# A nanobody against the hydrophobic face of a phage tail assembly protein

A surface that mixes oily side chains with exposed backbone poses a double problem: a binder must cover the hydrocarbon without leaving buried polar groups unpaired. The target here, a phage tail assembly protein from Candidatus Hamiltonella defensa (possibly a single domain of it), offers such a site, with charged residues at its rim. All structures and binding outcomes described are computed predictions, and none comes from an assay.

Target sequence: MKSIALSKPIKVHNETISVLDIQEPTFDQVEKFGIPFSYSERGDMRLDTRSALAYLPELAGIPRSSAQQLALHDVFVASMTLVGFF

Starting nanobody: QVKLEESGGGLVQAGGSLRLSCAASGRTFSIIHNGWFRQTPGKERELVAAINWRGSFTHYADSVKGRFTISRDNAKSTVYLQMNSLKPEDTAVYYCAASVSFGSFDYWGPGTQVTVSS

Predicted starting complex, target first:
């Protein structure tokens, strides 16, 4: 598990949170959502944004509607955290 | 910040082997992937190999597949390039690189010369 401090709080059910706790992906989640990055021929690491966004509600233990409230900067930080598990 | 330094370069005969090392210092925990590049005068740096932080995913240029192996030892904050079956065409300055974000590499070493004689 890794925690990130949110730049903008979000609502989860009836609570406001400012910290997102991101769990390591399980085997079943990797099978379902795939590897969230690839390498270009020039060696650049490219994020698979659709895969990363699919992981995020499940790994953070929050509803999709709560994940949609995340500031884009916070989505980017969470995506970097996700990639670091692989 | 992250600082990178290569070692292990030198002169070797064709068919020989060398192992390059890239030692990282500073905020090494923020690195998400590493690479080795090489450059000959008058040409752009070209990718040789890349590896993610955990070492579970690698990528190689076609020209080095089967001959070169990238690896890492995170306890030593070091990335390696094992170069086997060296050819004169492998002669270049080799650079290690690191990135702390998606996209291209943010940090580069000063480079180490590899010279393969025929």
């Amino acid at each position: 598990m890794k925690s990130i401090a949110l730049s903008k709080p979000i609502k989860v059910h009836n609570e406001t949170i400012s910290v997102l706790d991101i769990q390591e992906p399980t085997f079943d989640q990797v099978e379902k959502f795939g590897i969230p990055f690839s390498y270009s021929e020039r060696g650049d690491m490219r994020l698979d944004t659709r895969s990363a966004l699919a992981y995020l509600p499940e790994l953070a233990g929050i509803p999709r509607s709560s994940a949609q409230q995340l500031a884009l900067h916070d989505v980017f930080v969470a995506s970097m955290t996700l990639v670091g598990f692989f | 910040q992250v600082k990178l330094e290569e070692s292990g370069g030198g002169l070797v005969q064709a068919g020989g082997s060398l192992r390059l090392s890239c030692a990282a210092s500073g905020r090494t925990f923020s690195i998400i992937h590493n690479g080795w590049f090489r450059q000959t005068p008058g040409k752009e740096r070209e990718l040789v190999a890349a590896i993610n932080w955990r070492g579970s995913f690698t990528h190689y240029a076609d020209s080095v597949k089967g001959r070169f192996t990238i690896s890492r030892d995170n306890a030593k904050s070091t990335v390696y390039l094992q170069m086997n079956s060296l050819k004169p065409e492998d002669t270049a300055v080799y650079y290690c690189a690191a990135s702390v974000s998606f996209g291209s590499f943010d940090y580069w070493g000063p480079g180490t010369q590899v010279t393969v004689s025929s």

Residues are numbered sequentially along each chain, not by an antibody convention. Each design is compared with the template, the best design up to that point.

## The CDR2 and CDR3 contacts

If asparagine in place of Arg54 and methionine in place of Phe57 (CDR2) are introduced with tryptophan in place of Phe102 and valine in place of Gly103 (CDR3), the predicted verdict is severe impairment. In the template, Arg54 forms a salt bridge with target Glu24, Phe57 rests against target Ile35, Phe37 and Phe86, Phe102 nestles among target Met45, Leu47, Met80 and Val83, and Gly103 hydrogen-bonds backbone to backbone with target Met45. The variant has no reliable pose. Lost charge pairing and crowding are both plausible causes.

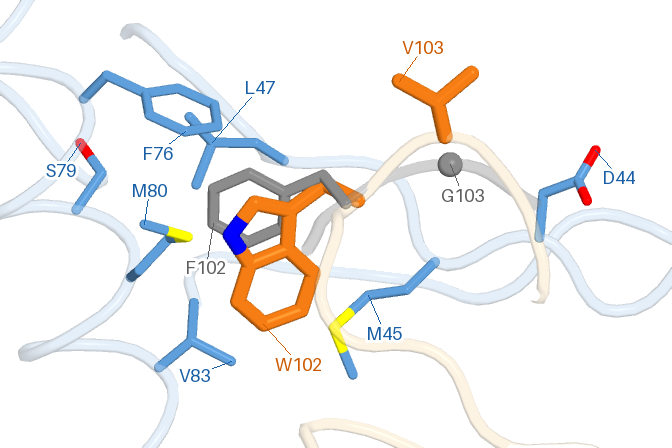
Tryptophan in place of Phe102 and valine in place of Gly103, laid onto the template pose near target Met45, Leu47 and Val83, with old side chains gray, new ones orange and target residues blue. Here and below, any dashes link polar atoms that lie close in one sampled model; a bond that most other predictions lack is treated as absent in the text.

The model estimates that phenylalanine in place of Ile51, asparagine in place of Arg54, tyrosine in place of His59 and glutamate in place of Phe102 greatly diminish binding. Ile51 and His59, both in CDR2, engage target Tyr39 in the template, but the variant cannot be placed with confidence. Burying a carboxylate where Phe102 sits should be costly, though the Arg54 salt bridge is also forfeited.

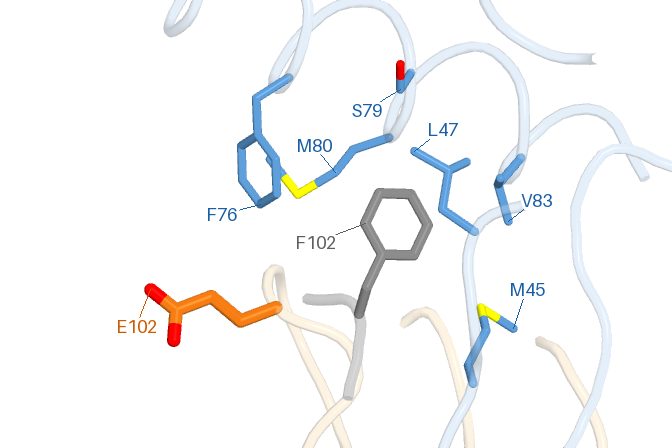
Glutamate in place of Phe102, overlaid on the template pose among target Met45, Leu47, Met80 and Val83.

## Position 33 and the target strands

For arginine in place of His33 (CDR1), leucine in place of Phe57, alanine in place of Ser99 and arginine in place of Ser104 (both CDR3), the predicted result is an improvement. The longer Arg33 reaches target Phe37 as well as Met45, which histidine already touches. Leu57 keeps the partners of the phenylalanine, while Ala99 and Arg104 only graze the target.

The pose also shifts. In the binder framework, Glu44 gains a salt bridge with target Arg42 and Phe37 meets target Gly43, while Leu47 leaves target Arg42. Hydrogen bonds from Asn52 to target Tyr39 and from Arg54 to target Gly84 are lost. No single substitution can take the credit, and the whole set becomes the template.

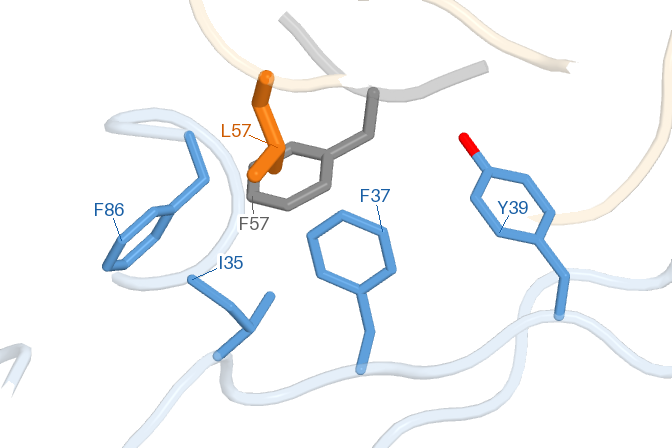
Leucine in place of Phe57, beside target Ile35, Phe37 and Phe86.

The variant with phenylalanine in place of Arg33, arginine in place of Ser101, proline in place of Phe102 and serine in place of Arg104 is predicted to lose much of its affinity. No dependable pose emerges. Positions 101 and 104 make only glancing contact in the template, so suspicion falls on the other substitutions, particularly proline, which cannot span the target surface from Phe37 to Val83 as Phe102 does.

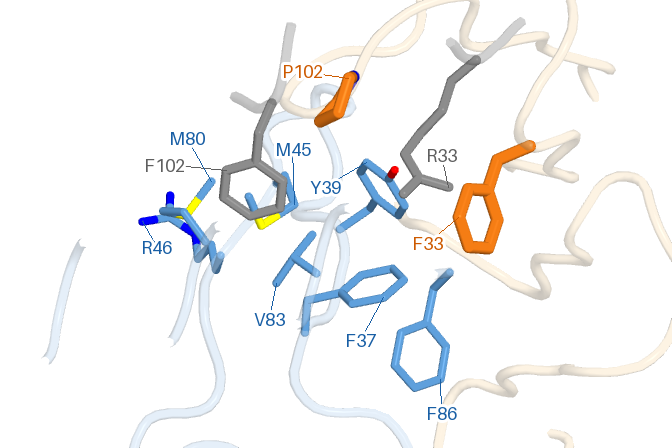
Proline in place of Phe102 and phenylalanine in place of Arg33, with target Phe37, Met45, Met80 and Val83.

Glutamine in place of Arg33, leucine in place of Asn52 and proline in place of Gly103 are expected to lower affinity sharply. The template's Asn52, in CDR2, hydrogen-bonds to the backbone of target Phe86, which a leucine side chain cannot do. Proline lacks an amide hydrogen and may disrupt backbone pairing with target Met45. Either could explain why the pose becomes uncertain, as could shortening Arg33.

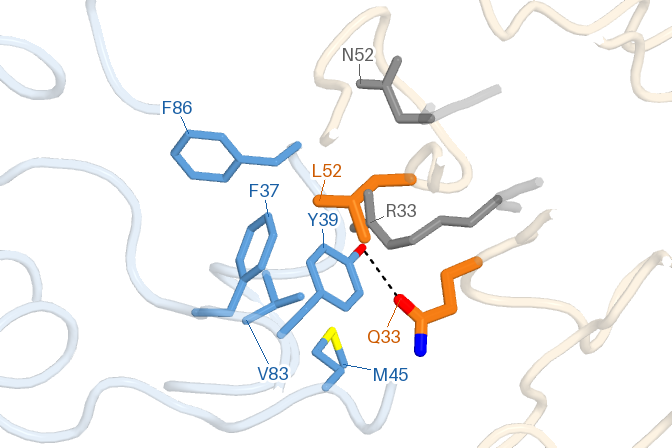
Glutamine in place of Arg33 and leucine in place of Asn52, near target Phe37, Met45 and Phe86.

## Tyr39 of the target and the interface margins

If glutamine in place of Phe105 is introduced alone in CDR3, the forecast for binding is heavy impairment. The template's ring lies against target Tyr39 and Met45, whereas the variant finds no convincing pose. This isolated change suggests that a flexible polar amide is a poor replacement for a flat hydrophobic face here.

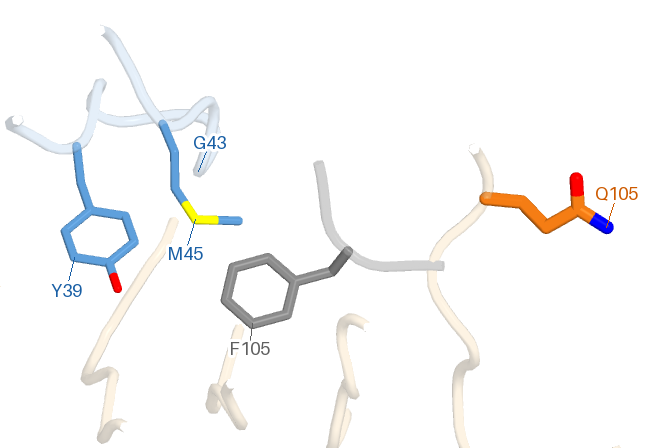
Glutamine in place of Phe105, superimposed on the template pose beside target Tyr39, Gly43 and Met45.

By the model's estimate, tryptophan in place of Arg33, arginine in place of His59 and valine in place of Phe105 weaken binding drastically. The template's His59 and Phe105 both touch target Tyr39, and the variant's placement is unresolved. Valine is hydrophobic but may be too short, although the accompanying substitutions prevent a firm conclusion.

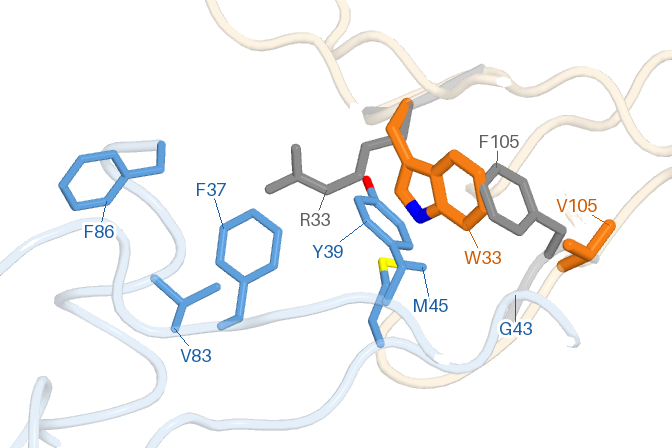
Tryptophan in place of Arg33 and valine in place of Phe105, laid onto the template pose near target Phe37, Tyr39 and Met45.

For glutamate in place of Ser101, the computed result is a major setback. This CDR3 serine merely brushes target Met45, yet the variant has no trustworthy pose. The contacts do not explain the loss.

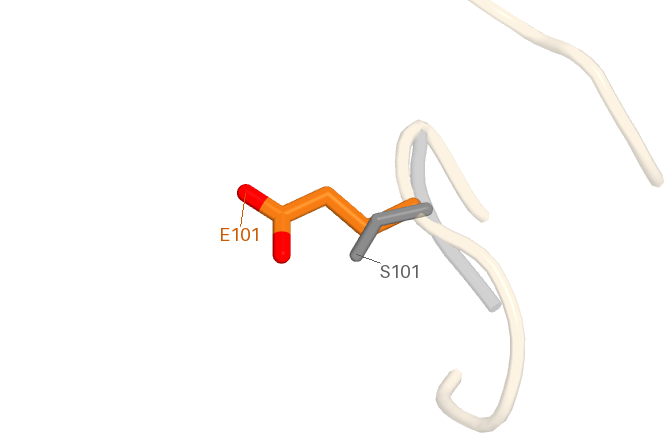
Glutamate in place of Ser101, overlaid on the template pose, with no target residue close enough to be drawn.

The variant with serine in place of Trp53 is predicted to lose affinity steeply. This CDR2 tryptophan has no lasting contact with the target, so the interface offers no direct reason why the serine variant cannot be placed reliably.

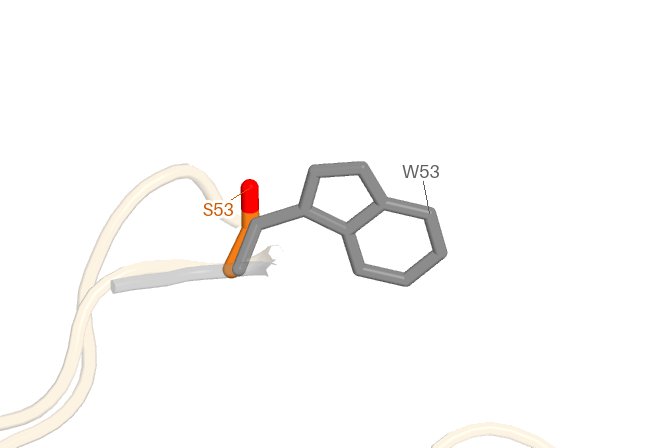
Serine in place of Trp53, laid onto the template pose, with no target residue near enough to show.

## Position 102 and its neighbours

Phenylalanine in place of Arg33, phenylalanine in place of Leu57 and proline in place of Phe102 are expected to reduce affinity greatly. The pose is again undetermined. Phe57 fits against target Ile35, Phe37 and Phe86 in the starting design, so the likelier culprits are at 33 and 102, where both template residues cover target Phe37 and Met45.

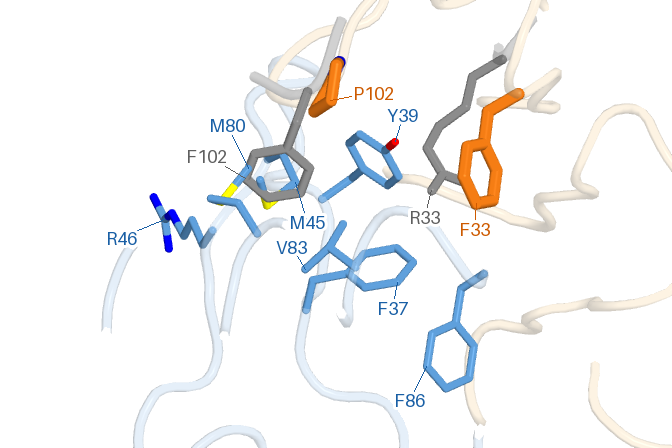
Proline in place of Phe102 and phenylalanine in place of Arg33, shown with target Phe37, Met45 and Val83.

If phenylalanine in place of Leu57, serine in place of Ala99 and proline in place of Phe102 are introduced, the predicted verdict is again severe impairment, without a credible pose. Arg33 is retained this time, and the other substitutions restore starting residues. That points to Pro102, which removes the aromatic contact and constrains the CDR3 backbone.

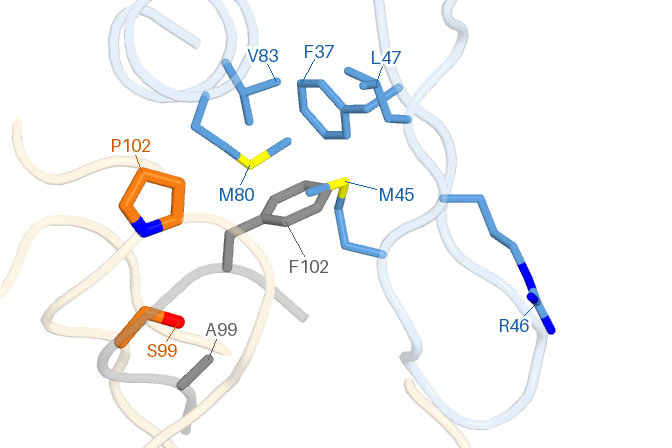
Proline in place of Phe102 and serine in place of Ala99, near target Phe37, Met45, Met80 and Val83.

The model estimates that glycine in place of Arg33, isoleucine in place of Leu57, leucine in place of Phe102 and aspartate in place of Gly103 cut binding sharply. No clear pose results. Positions 33 and 102 both lose bulk available to cover target Phe37 and Met45, while aspartate adds charge where the two backbones meet.

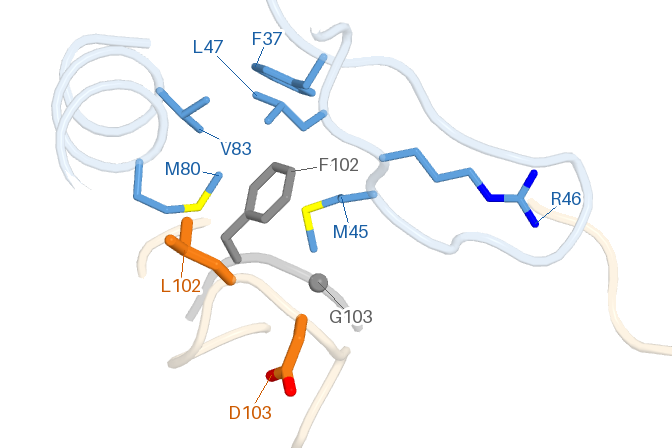
Leucine in place of Phe102 and aspartate in place of Gly103, superimposed on the template pose by target Met45, Arg46 and Val83.

For leucine in place of Phe102, glutamate in place of Gly103 and tryptophan in place of Arg104, the prediction is a large setback. The template's pairing with target Met45 gives way to an uncertain arrangement. Close backbone approach may require glycine at 103, but each replacement comes with other changes, so this remains an inference.

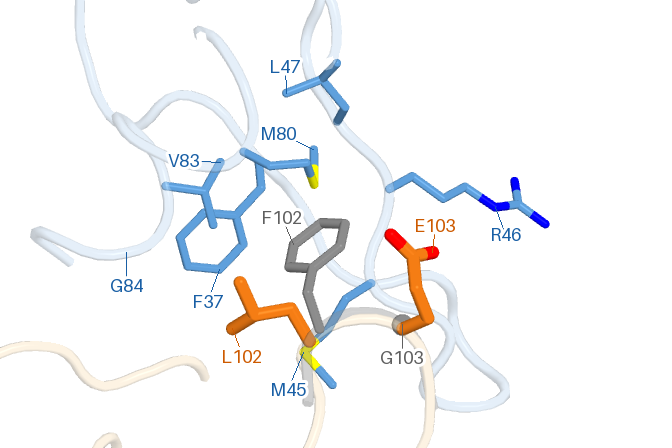
Leucine in place of Phe102 and glutamate in place of Gly103, laid onto the template pose near target Met45, Met80 and Val83.

## CDR1, CDR2 and the end of the target chain

The variant with serine in place of Phe29 (CDR1), phenylalanine in place of Leu57 and glutamate in place of Ser101 is predicted to gain affinity. Position 29 makes no steady contact before or after, Phe57 meets the same target residues as leucine, and Glu101 only skims target Met45. The unchanged Arg33, however, gains hydrogen bonds to the backbone of target Val83 and Phe86, which may account for the gain. Since Glu101 alone fares badly, its effect appears to depend on context. All three substitutions enter the template.

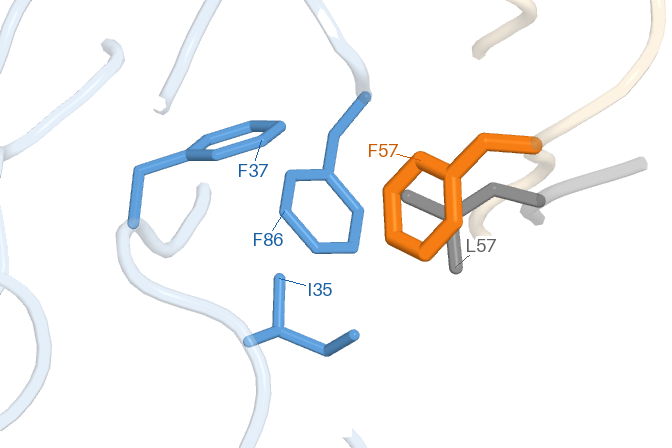
Phenylalanine in place of Leu57, against target Ile35, Phe37 and Phe86.

Tyrosine in place of Arg33, glycine in place of Ala50 (CDR2) and serine in place of Phe105 are expected to lower affinity drastically. The model cannot settle on a pose. Tyrosine is unlikely to reproduce the backbone hydrogen bonds of Arg33, and the other substitutions strip away hydrocarbon that covers target Tyr39.

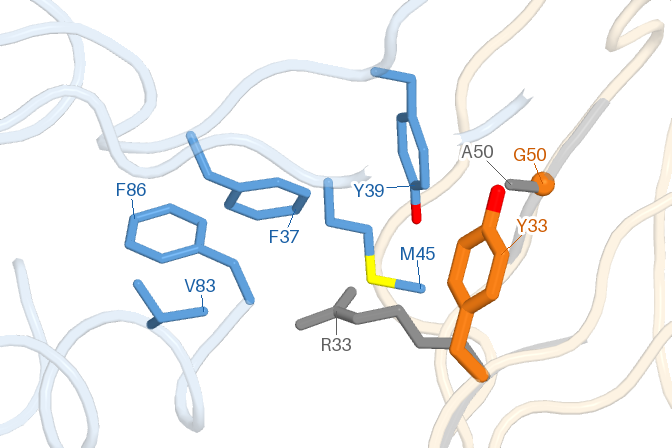
Tyrosine in place of Arg33 and glycine in place of Ala50, overlaid on the template pose near target Phe37, Tyr39 and Phe86.

If glutamine in place of Arg33, isoleucine in place of Phe102 and asparagine in place of Arg104 are introduced, binding is predicted to suffer greatly, and the pose is doubtful. Glutamine can donate hydrogen bonds but may fall short of target Val83 and Phe86. Isoleucine keeps the hydrophobicity of Phe102 without its breadth.

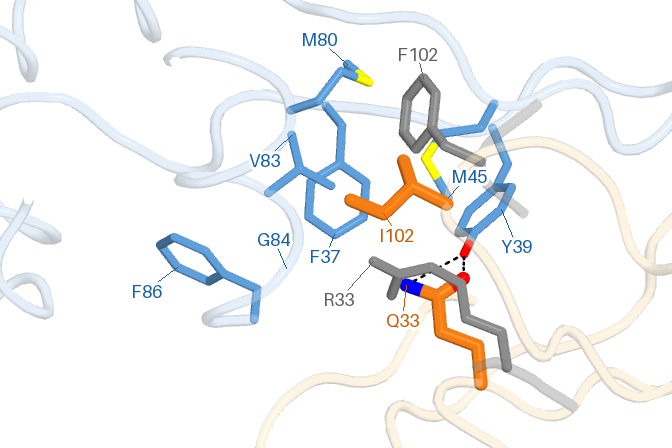
Isoleucine in place of Phe102 and glutamine in place of Arg33, with target Phe37, Met45, Val83 and Phe86.

The model estimates that serine in place of Trp53, made on the present template, boosts binding. Neither residue holds a steady contact with the target, so the contacts do not explain the gain. The same substitution fares far worse before the changes at 29, 57 and 101, which suggests a dependence on the surrounding loops. It is carried forward.

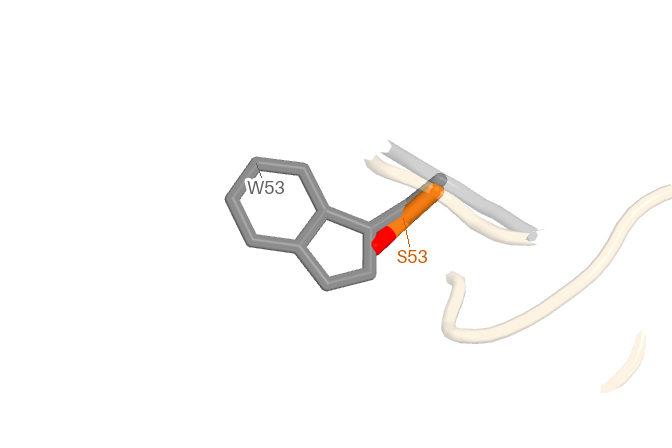
Serine in place of Trp53, with no target residue close enough to be drawn.

## What the site asks of a binder

The best design overall carries Ser29, Arg33, Ser53, Ala99, Glu101 and Arg104, with Phe57 restored. Its predicted binding is far better than that of the starting nanobody, although confidence in the modelled interface is only moderate.

Its sequence: QVKLEESGGGLVQAGGSLRLSCAASGRTSSIIRNGWFRQTPGKERELVAAINSRGSFTHYADSVKGRFTISRDNAKSTVYLQMNSLKPEDTAVYYCAAAVEFGRFDYWGPGTQVTVSS

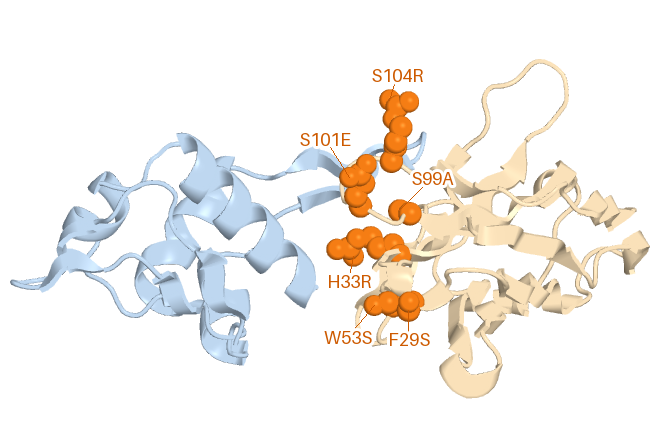
The whole final complex, with the target pale blue, the binder pale orange and side chains that differ from the start as orange spheres.

The predictions favor broad hydrophobic contact at the centre: binder Phe102 over target Phe37, Met45, Leu47, Met80 and Val83, and Phe105 against target Tyr39 and Met45. Position 57 accommodates phenylalanine or leucine beside target Ile35, Phe37 and Phe86, while Ala50 and His59 help cover target Tyr39.

They also favor polar partners for exposed backbone. Binder Arg33 combines nonpolar contact with hydrogen bonds to target Val83 and Phe86, Asn52 bonds to target Phe86, and Gly103 pairs with target Met45. At the rim, binder Arg54 and Glu44 complement target Glu24 and Arg42.

The predictions discourage replacing Arg33, Phe102, Gly103 or Phe105, though only glutamine at 105 is tested in isolation. They also caution against judging peripheral positions such as 53 and 101 on a single template, since the same substitution can belong to a weaker predicted binder in one setting and a stronger one in another.